# Shaping a nanobody against bis(5'-nucleosyl)-tetraphosphatase

How do you cover a surface where aromatic rings sit among charged and polar groups? The site considered here, on bis(5'-nucleosyl)-tetraphosphatase [asymmetrical], mixes tyrosines, histidines and a phenylalanine with lysines and acidic residues. Burying a ring can pay, but burying a charge without a partner has a cost, and a binder has to balance the two. All the structures and binding outcomes below are computed predictions rather than measurements.

Target sequence: MRRERSAGAVVFNPKIKKYLLLHYPTGHWDFPKGHVEKGEKDVEAAKREIFEETGLEIEILFGFNEIIKYHFKEHGMLIEKKVVYFLGITEKEEVRLSYEHDGYAWLSYEDALNRITYDLSKKVLMKAHLFLQNLGYSS

Starting nanobody: EVQLVESGGGLVQAGGSLRLFCAASGFTIGDYDVAWLRQAPGKRREWVALILTSGSAYYADSVKDRFTISRDNAKNTVSLQMNSLKPEDTAIYFCARLVEGDVLLWGQGTQVTVSS

Here is the predicted structure of the unmutated complex.
């Protein structure tokens, strides 16, 4: 079995009370994320990937991380893919997309929940939203 | 051997229709999400349509209401019906097998050429 690891973040802007989603080259909406590089910690990978993909510098909120895990086969080998999502905040709205993405949106909780393509990522958003409410960020 | 093979491409006049097929061998296509992407000369590969295992379908704005993605699990295929074709639709069309947005397998591609 081979293991692959990515890291990203739910990005929330408390000034406008919206979450950031990206449109990926394969046609789905999801959080910004990317591959964790050799010797890199997950939180470092998440910050680097968000900056590279969006131009945003985010502040990571301690105490939140969510892991999505799924399996598939490639050339007869079982692969376990793991994505660690942190929760980050920014007050900047200006997004400079990398060439790898063709769209982005700042969305309210309900609109983001409806826009996300995959159920596993919807669950991450739900937990991040609850976490923010418990920290005193308004809905 | 595990592979995807596209077919149905060709030359068609603007306003015409084509149906592309993505055929799976060595695996059950119904277990995977499937996307169509296309690449025009000198341009980057761009997404066209996505169909989930649930049957939910999504389209790029440029093809919405003209193209339809659908599954035929009995034939182990996914198809792309392309109506009202424009010269801008000229490209090599690829299908891809996905899990949670990750591309696991690409087809070889089929050429679509739309003449004015």
């Amino acid at each position: 079995m081979r293991r692959e690891r990515s890291a990203g973040a739910v990005v929330f802007n408390p000034k406008i009370k919206k979450y950031l989603l990206l449109h990926y080259p394969t046609g789905h909406w999801d959080f910004p994320k990317g591959h964790v590089e050799k010797g890199e910690k997950d939180v470092e990978a998440a910050k680097r990937e968000i900056f590279e993909e969006t131009g945003l510098e985010i502040e990571i909120l301690f105490g939140f991380n969510e892991i999505i895990k799924y399996h598939f086969k490639e050339h007869g080998m079982l692969i376990e893919k793991k994505v660690v999502y942190f929760l980050g905040i920014t007050e900047k709205e200006e997004v400079r997309l990398s060439y790898e993405h063709d769209g982005y949106a700042w969305l309210s909780y309900e609109d983001a929940l409806n826009r996300i393509t995959y159920d596993l990522s919807k669950k991450v958003l739900m937990k991040a939203h609850l976490f923010l409410q418990n920290l005193g960020y308004s809905s | 051997e595990v592979q995807l093979v596209e077919s149905g491409g060709g030359l068609v006049q603007a306003g015409g229709s084509l149906r592309l097929f993505c055929a799976a061998s060595g695996f059950t296509i119904g277990d995977y999400d499937v996307a169509w992407l296309r690449q025009a000369p000198g341009k980057r590969r761009e997404w066209v349509a996505l169909i989930l295992t649930s049957g939910s379908a999504y389209y790029a704005d440029s093809v919405k209401d003209r193209f339809t993605i659908s599954r035929d699990n009995a034939k182990n295929t996914v198809s792309l019906q392309m109506n009202s074709l424009k010269p801008e639709d000229t490209a090599i069309y690829f299908c891809a097998r996905l899990v949670e947005g990750d591309v696991l397998l690409w087809g070889q591609g089929t050429q679509v050429t739309v003449s004015s």

Numbering is sequential along each chain and follows no antibody scheme. In the starting model, the nanobody's CDR3 lies against target T26, Y70, F72, K81 and Y118, while its CDR2 meets target G27, H28, T117 and Y118. Every substitution is made in the nanobody, and each design is compared with the best one so far, the incumbent.

## 1. G101R

G101R, in CDR3, is predicted to be severely damaging. The glycine hydrogen-bonds through its backbone to target T26 and Y118, whereas the arginine design cannot be placed on the target with any confidence. A plausible reading is that a loop lying this close has no room for a long, charged side chain. The starting nanobody remains the incumbent.

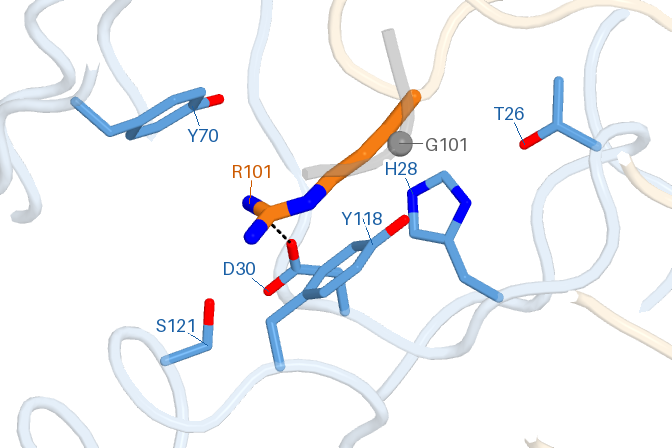
G101R near target T26, H28, D30 and Y118, with the old side chain in gray, the new one in orange and target residues in blue. Each close-up shows one of several predicted models, with close polar atoms joined by dashes; the text goes by what most predictions agree on, which may be fewer bonds.

## 2. G101T

With G101T, the modelled interface deteriorates. Threonine trades the glycine's backbone bonds for contact with target Y24 and H28 and a hydrogen bond to target K33. Meanwhile, nanobody D102 loses its hydrogen bond to target Y70, and nanobody E100 ends up near target D30. Repulsion between those two carboxylates may outweigh what the threonine gains, and the substitution is set aside.

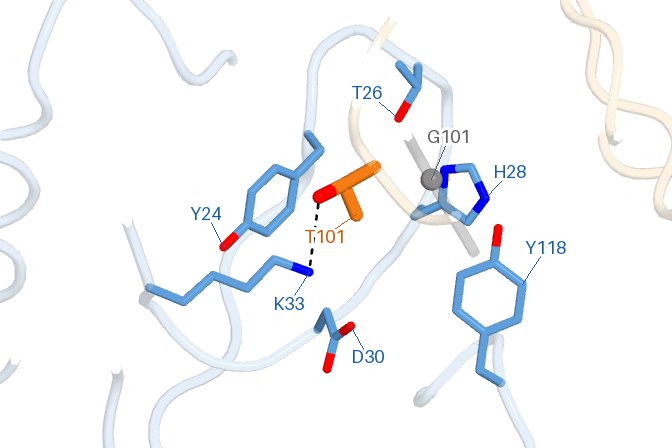
G101T among target Y24, T26, H28, D30, K33 and Y118.

## 3. E100L

E100L is expected to enhance affinity. Both glutamate and leucine rest against target Y70 and Y118 from this CDR3 position, so the partners are unchanged. The likely difference is that leucine covers the rings without bringing a charge that must shed water to sit there. This design becomes the incumbent.

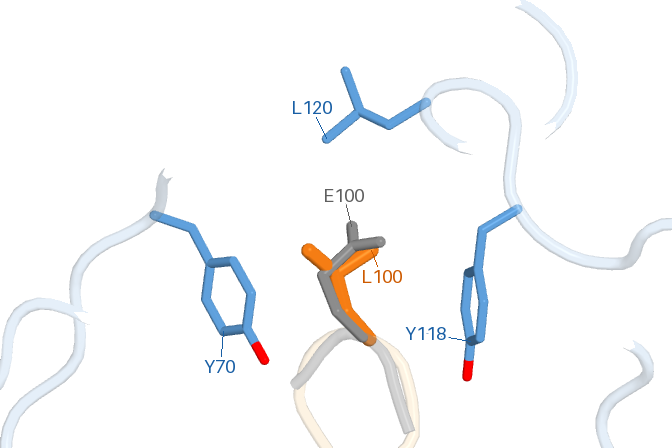
E100L beside target Y70, Y118 and L120.

## 4. Y32F

The predicted effect of Y32F, in CDR1, is negative. The tyrosine has no persistent partner, while phenylalanine reaches target F72. Nanobody V2 also picks up target E74 and H75, and the backbone of nanobody D31 bonds to target Y70.

The cost appears in CDR3, where L100 leaves target Y118 and G101 loses its backbone bonds to target T26 and Y118. The new contacts seem a poor exchange for that anchoring, so the incumbent keeps its tyrosine.

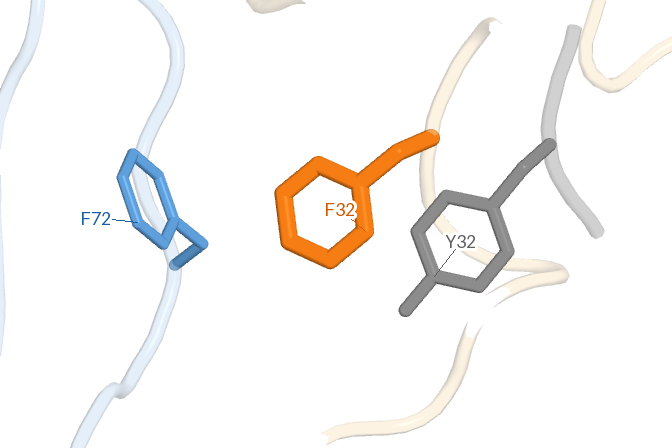
Y32F next to target F72.

## 5. L100S

L100S is expected to reduce affinity sharply. Serine still touches target Y70 but no longer contacts target Y118. Since it is uncharged too, removing the original glutamate's charge is apparently not enough: the position probably also needs bulk to cover the aromatic surface. Leucine stays.

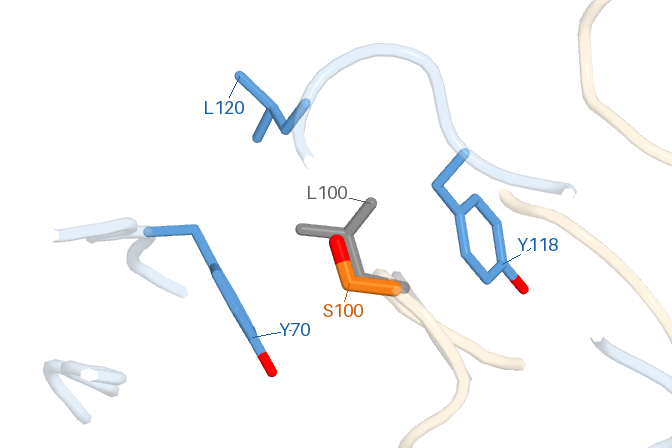
L100S with target Y70, Y118 and L120.

## 6. L98T and L100H

Together, L98T and L100H are predicted to be tolerated, with no real net change. Threonine gives up the contact that L98 makes with target T26, while histidine keeps both target tyrosines and adds target L120. Elsewhere, nanobody W47 gains a hydrogen bond to the backbone of target T26, and nanobody D33 loses its bond to target Y118. Gains and losses may cancel, but neither substitution can be judged separately, and the incumbent stands.

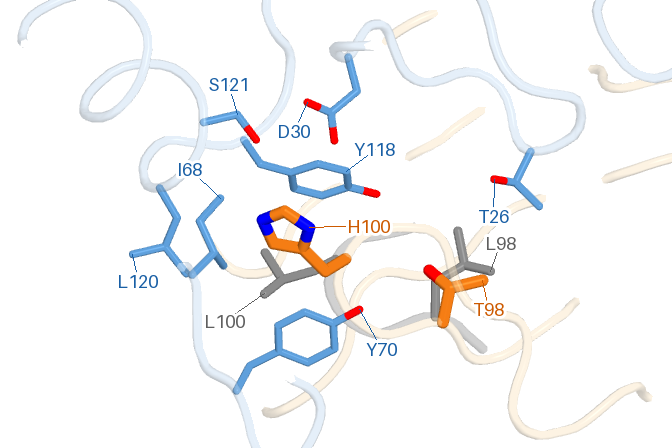
L98T and L100H near target T26, Y70, Y118 and L120.

## 7. L98V and G101T

The modelled interface improves when L98V and G101T are combined. Valine keeps the leucine's contact with target T26 and adds target H28. In place of the glycine's original bonds, threonine again meets target Y24 and H28 and hydrogen-bonds to target K33. Nanobody D33 now bonds to target H28, and nanobody A35 and W47 gain a contact and a hydrogen bond, respectively, at target T26. Against this, nanobody L52 loses target Y118 and nanobody D102 loses its bond to target Y70.

Why does the result differ from design 2? Position 100 is now leucine, so it cannot repel target D30. That is an attractive explanation, but the valine is also new, and the credit cannot be divided. Both substitutions join E100L in the incumbent.

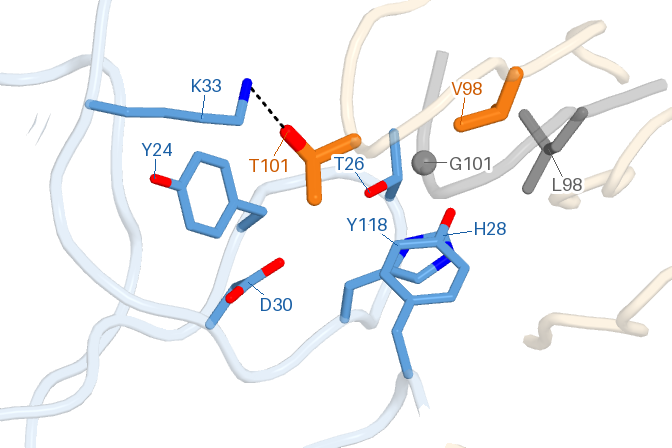
L98V and G101T with target Y24, T26, H28, K33 and Y118.

## 8. V103L

For V103L, in CDR3, the predicted effect is negative. Valine only grazes target T26. Leucine makes fuller contact, but the backbone of nanobody L100 loses a hydrogen bond to target K33. The longer side chain may be nudging the loop out of position, and valine is retained.

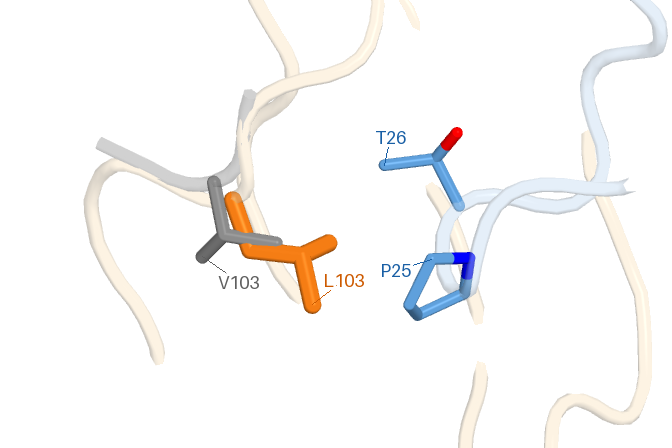
V103L beside target P25 and T26.

## 9. Y32F

Made on the current incumbent, Y32F is predicted to be advantageous. In this background the tyrosine already lies against target F72 and hydrogen-bonds to the backbone of target K73. Phenylalanine keeps the ring contact and forgoes the bond, while nanobody D33, T101 and D102 settle against target H28, K33 and K81, respectively.

Unlike in design 4, CDR3 loses nothing, perhaps because the remodelled loop suits the position that the phenylalanine favors. A substitution's value can depend on what surrounds it. Y32F is carried forward.

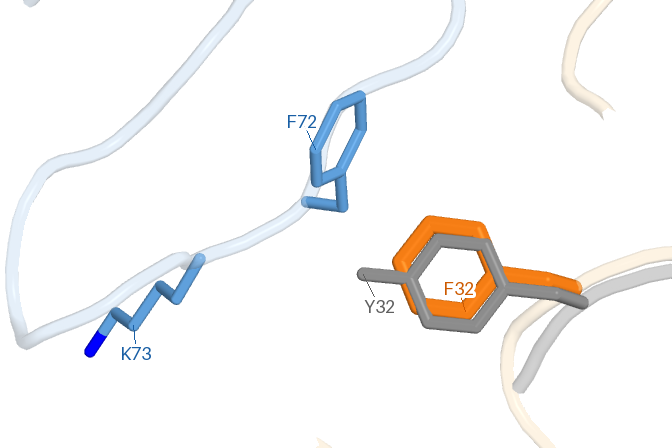
Y32F with target F72 and K73.

## 10. V103Q

V103Q makes the modelled interface deteriorate badly. Like leucine, glutamine turns a glancing contact with target T26 into a firmer one, and no lost contact accounts for the size of the drop. Both replacements are longer than valine and lack its beta branch, so crowding or a change in loop shape is a reasonable guess. The incumbent is unchanged.

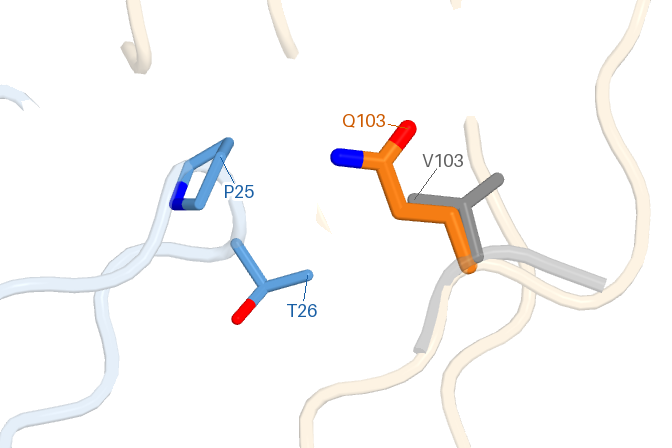
V103Q near target P25 and T26.

## 11. A35F

A35F, in CDR1, is predicted to be highly damaging. The alanine's methyl group already touches target T26, and with phenylalanine no reliable binding arrangement emerges. A ring probably cannot fit in the space between the two proteins here, so alanine stays.

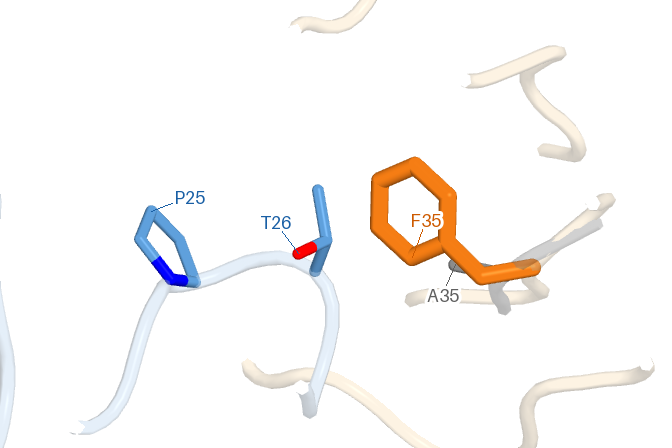
A35F facing target P25 and T26.

## 12. F32M

F32M is expected to reduce affinity greatly. Methionine fails to hold the phenylalanine's contact with target F72. Nanobody D33 and V98 also lose their packing against target H28, and nanobody R97 loses its salt bridge to target E74. New contacts from nanobody L100 to target H28 and Y118 do not compensate. A flexible chain seems a poor stand-in for a flat ring, and the design is dropped.

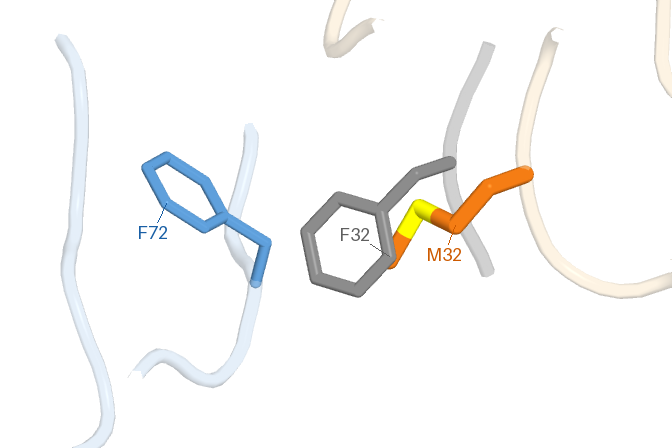
F32M beside target F72.

## 13. F32I

The predicted effect of F32I is strongly negative. Isoleucine has no lasting contact with target F72 either. Nanobody D33 loses both its hydrogen bond and its packing at target H28, and nanobody A35 comes away from target T26. Taken with methionine, this suggests that hydrophobicity alone is insufficient and that the aromatic ring helps seat the rest of CDR1. Phenylalanine remains.

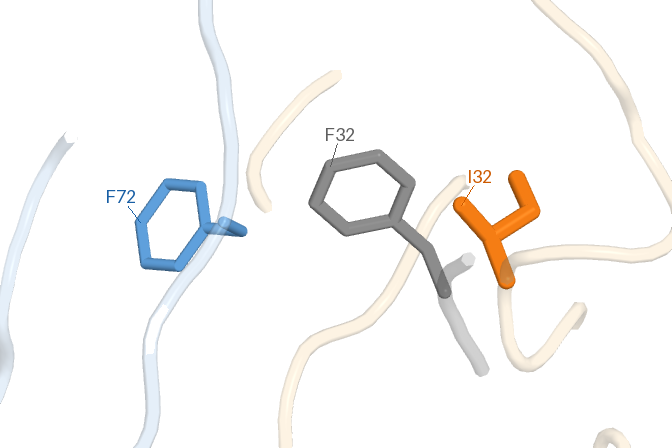
F32I next to target F72.

## 14. G26Y

G26Y, in CDR1, leaves the modelled interface essentially as good as before. Neither glycine nor tyrosine makes a consistent contact with the target, so the added ring presumably has nothing to contribute. The incumbent keeps glycine.

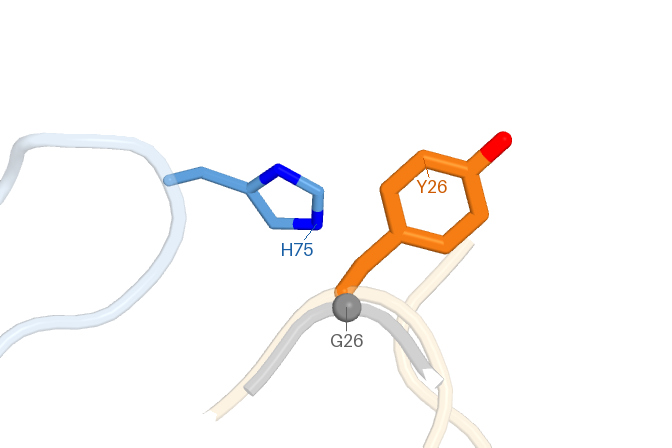
G26Y and target H75.

## 15. L50G

L50G, in CDR2, is expected to reduce affinity. Leucine covers target G27 and H28, and glycine leaves them without that partner. Nanobody Y58 gains contacts with target T26 and G27, and nanobody D33 gains packing against target Y118. However, nanobody D33 and V98 no longer nestle against target H28, and nanobody A35 loses target T26. The leucine appears to support the fit of its neighbors, and it is kept.

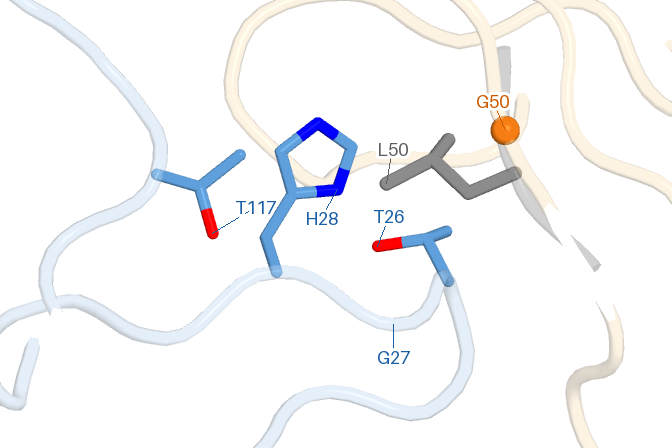
L50G with target T26, G27, H28 and T117.

## 16. L50T and V99Y

Pairing L50T with V99Y is predicted to be very damaging. In the incumbent, L50 covers target G27 and H28, while V99 in CDR3 sits against target Y70, F72 and K81. After the substitutions, the position of the nanobody on the target is too uncertain to assign contacts. Threonine might cover too little, tyrosine might be too large, or both. Neither is carried forward.

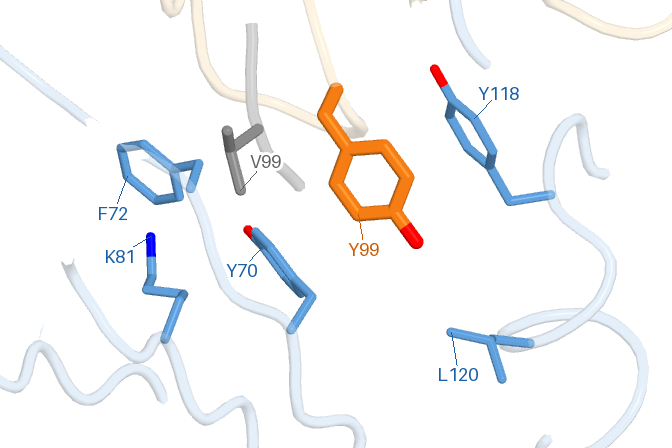
The V99Y substitution among target Y70, F72, K81 and Y118.

## 17. L104I

L104I, in CDR3, is predicted to be tolerated, with no clear gain or loss. Leucine touches target F72 and K81, and isoleucine retains only F72. That suggests the hydrophobic contact with the ring is the more important one at this position. The incumbent stands.

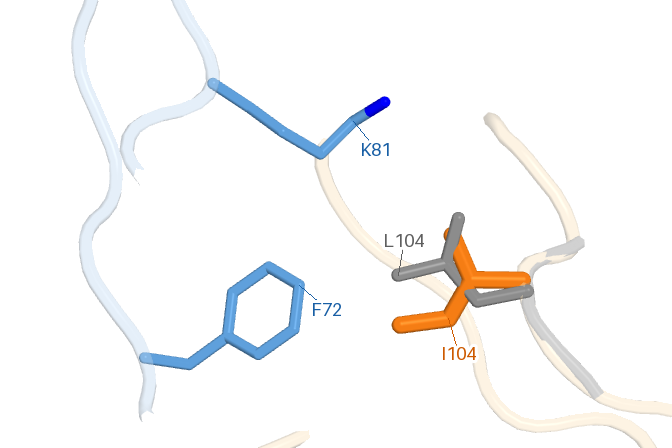
L104I beside target F72 and K81.

## The resulting nanobody

The best overall is design 9, which carries Y32F, L98V, E100L and G101T. Its interface is confidently modelled, and it is predicted to bind far better than the starting nanobody.

Final sequence: EVQLVESGGGLVQAGGSLRLFCAASGFTIGDFDVAWLRQAPGKRREWVALILTSGSAYYADSVKDRFTISRDNAKNTVSLQMNSLKPEDTAIYFCARVVLTDVLLWGQGTQVTVSS

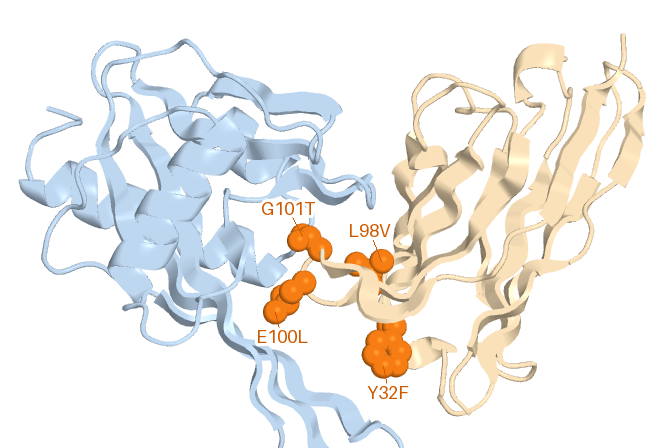
The whole final complex, with the target in pale blue, the nanobody in pale orange and the side chains that differ from the start as orange spheres.

## What this target wants from a binder

The predictions favor well-fitted nonpolar side chains over the target's aromatic strand residues. Nanobody F32, V99 and L104 gather around target F72, with position 32 preferring an aromatic ring and position 104 accepting isoleucine. Position 100 does best with an uncharged side chain of some bulk: in the final model, its leucine lies against target I68, Y70 and K81 while its backbone bonds to target K33 and Y118.

Around the target's T26 to H28 stretch, the favored arrangement is a small A35, a compact V98 and a space-filling L50, alongside nanobody W47. Threonine at 101 supplies both packing and a hydrogen bond to target K33, though it is favored only in the company of V98 and L100.

The nanobody's charged residues have specific partners in the model. D102 pairs with target K33 and K81, R97 pairs with target E74, D33 hydrogen-bonds to target H28 and Y118, and R44 bonds to the backbone of target Y99. None of these is varied here, so their individual importance is untested.

The predictions argue against an acid or a very small residue at nanobody position 100, large side chains at 35 or 101, longer ones at 103, aliphatic ones at 32, and removing the side chain at 50. A new contact is worth having only if the rest of the interface holds up around it.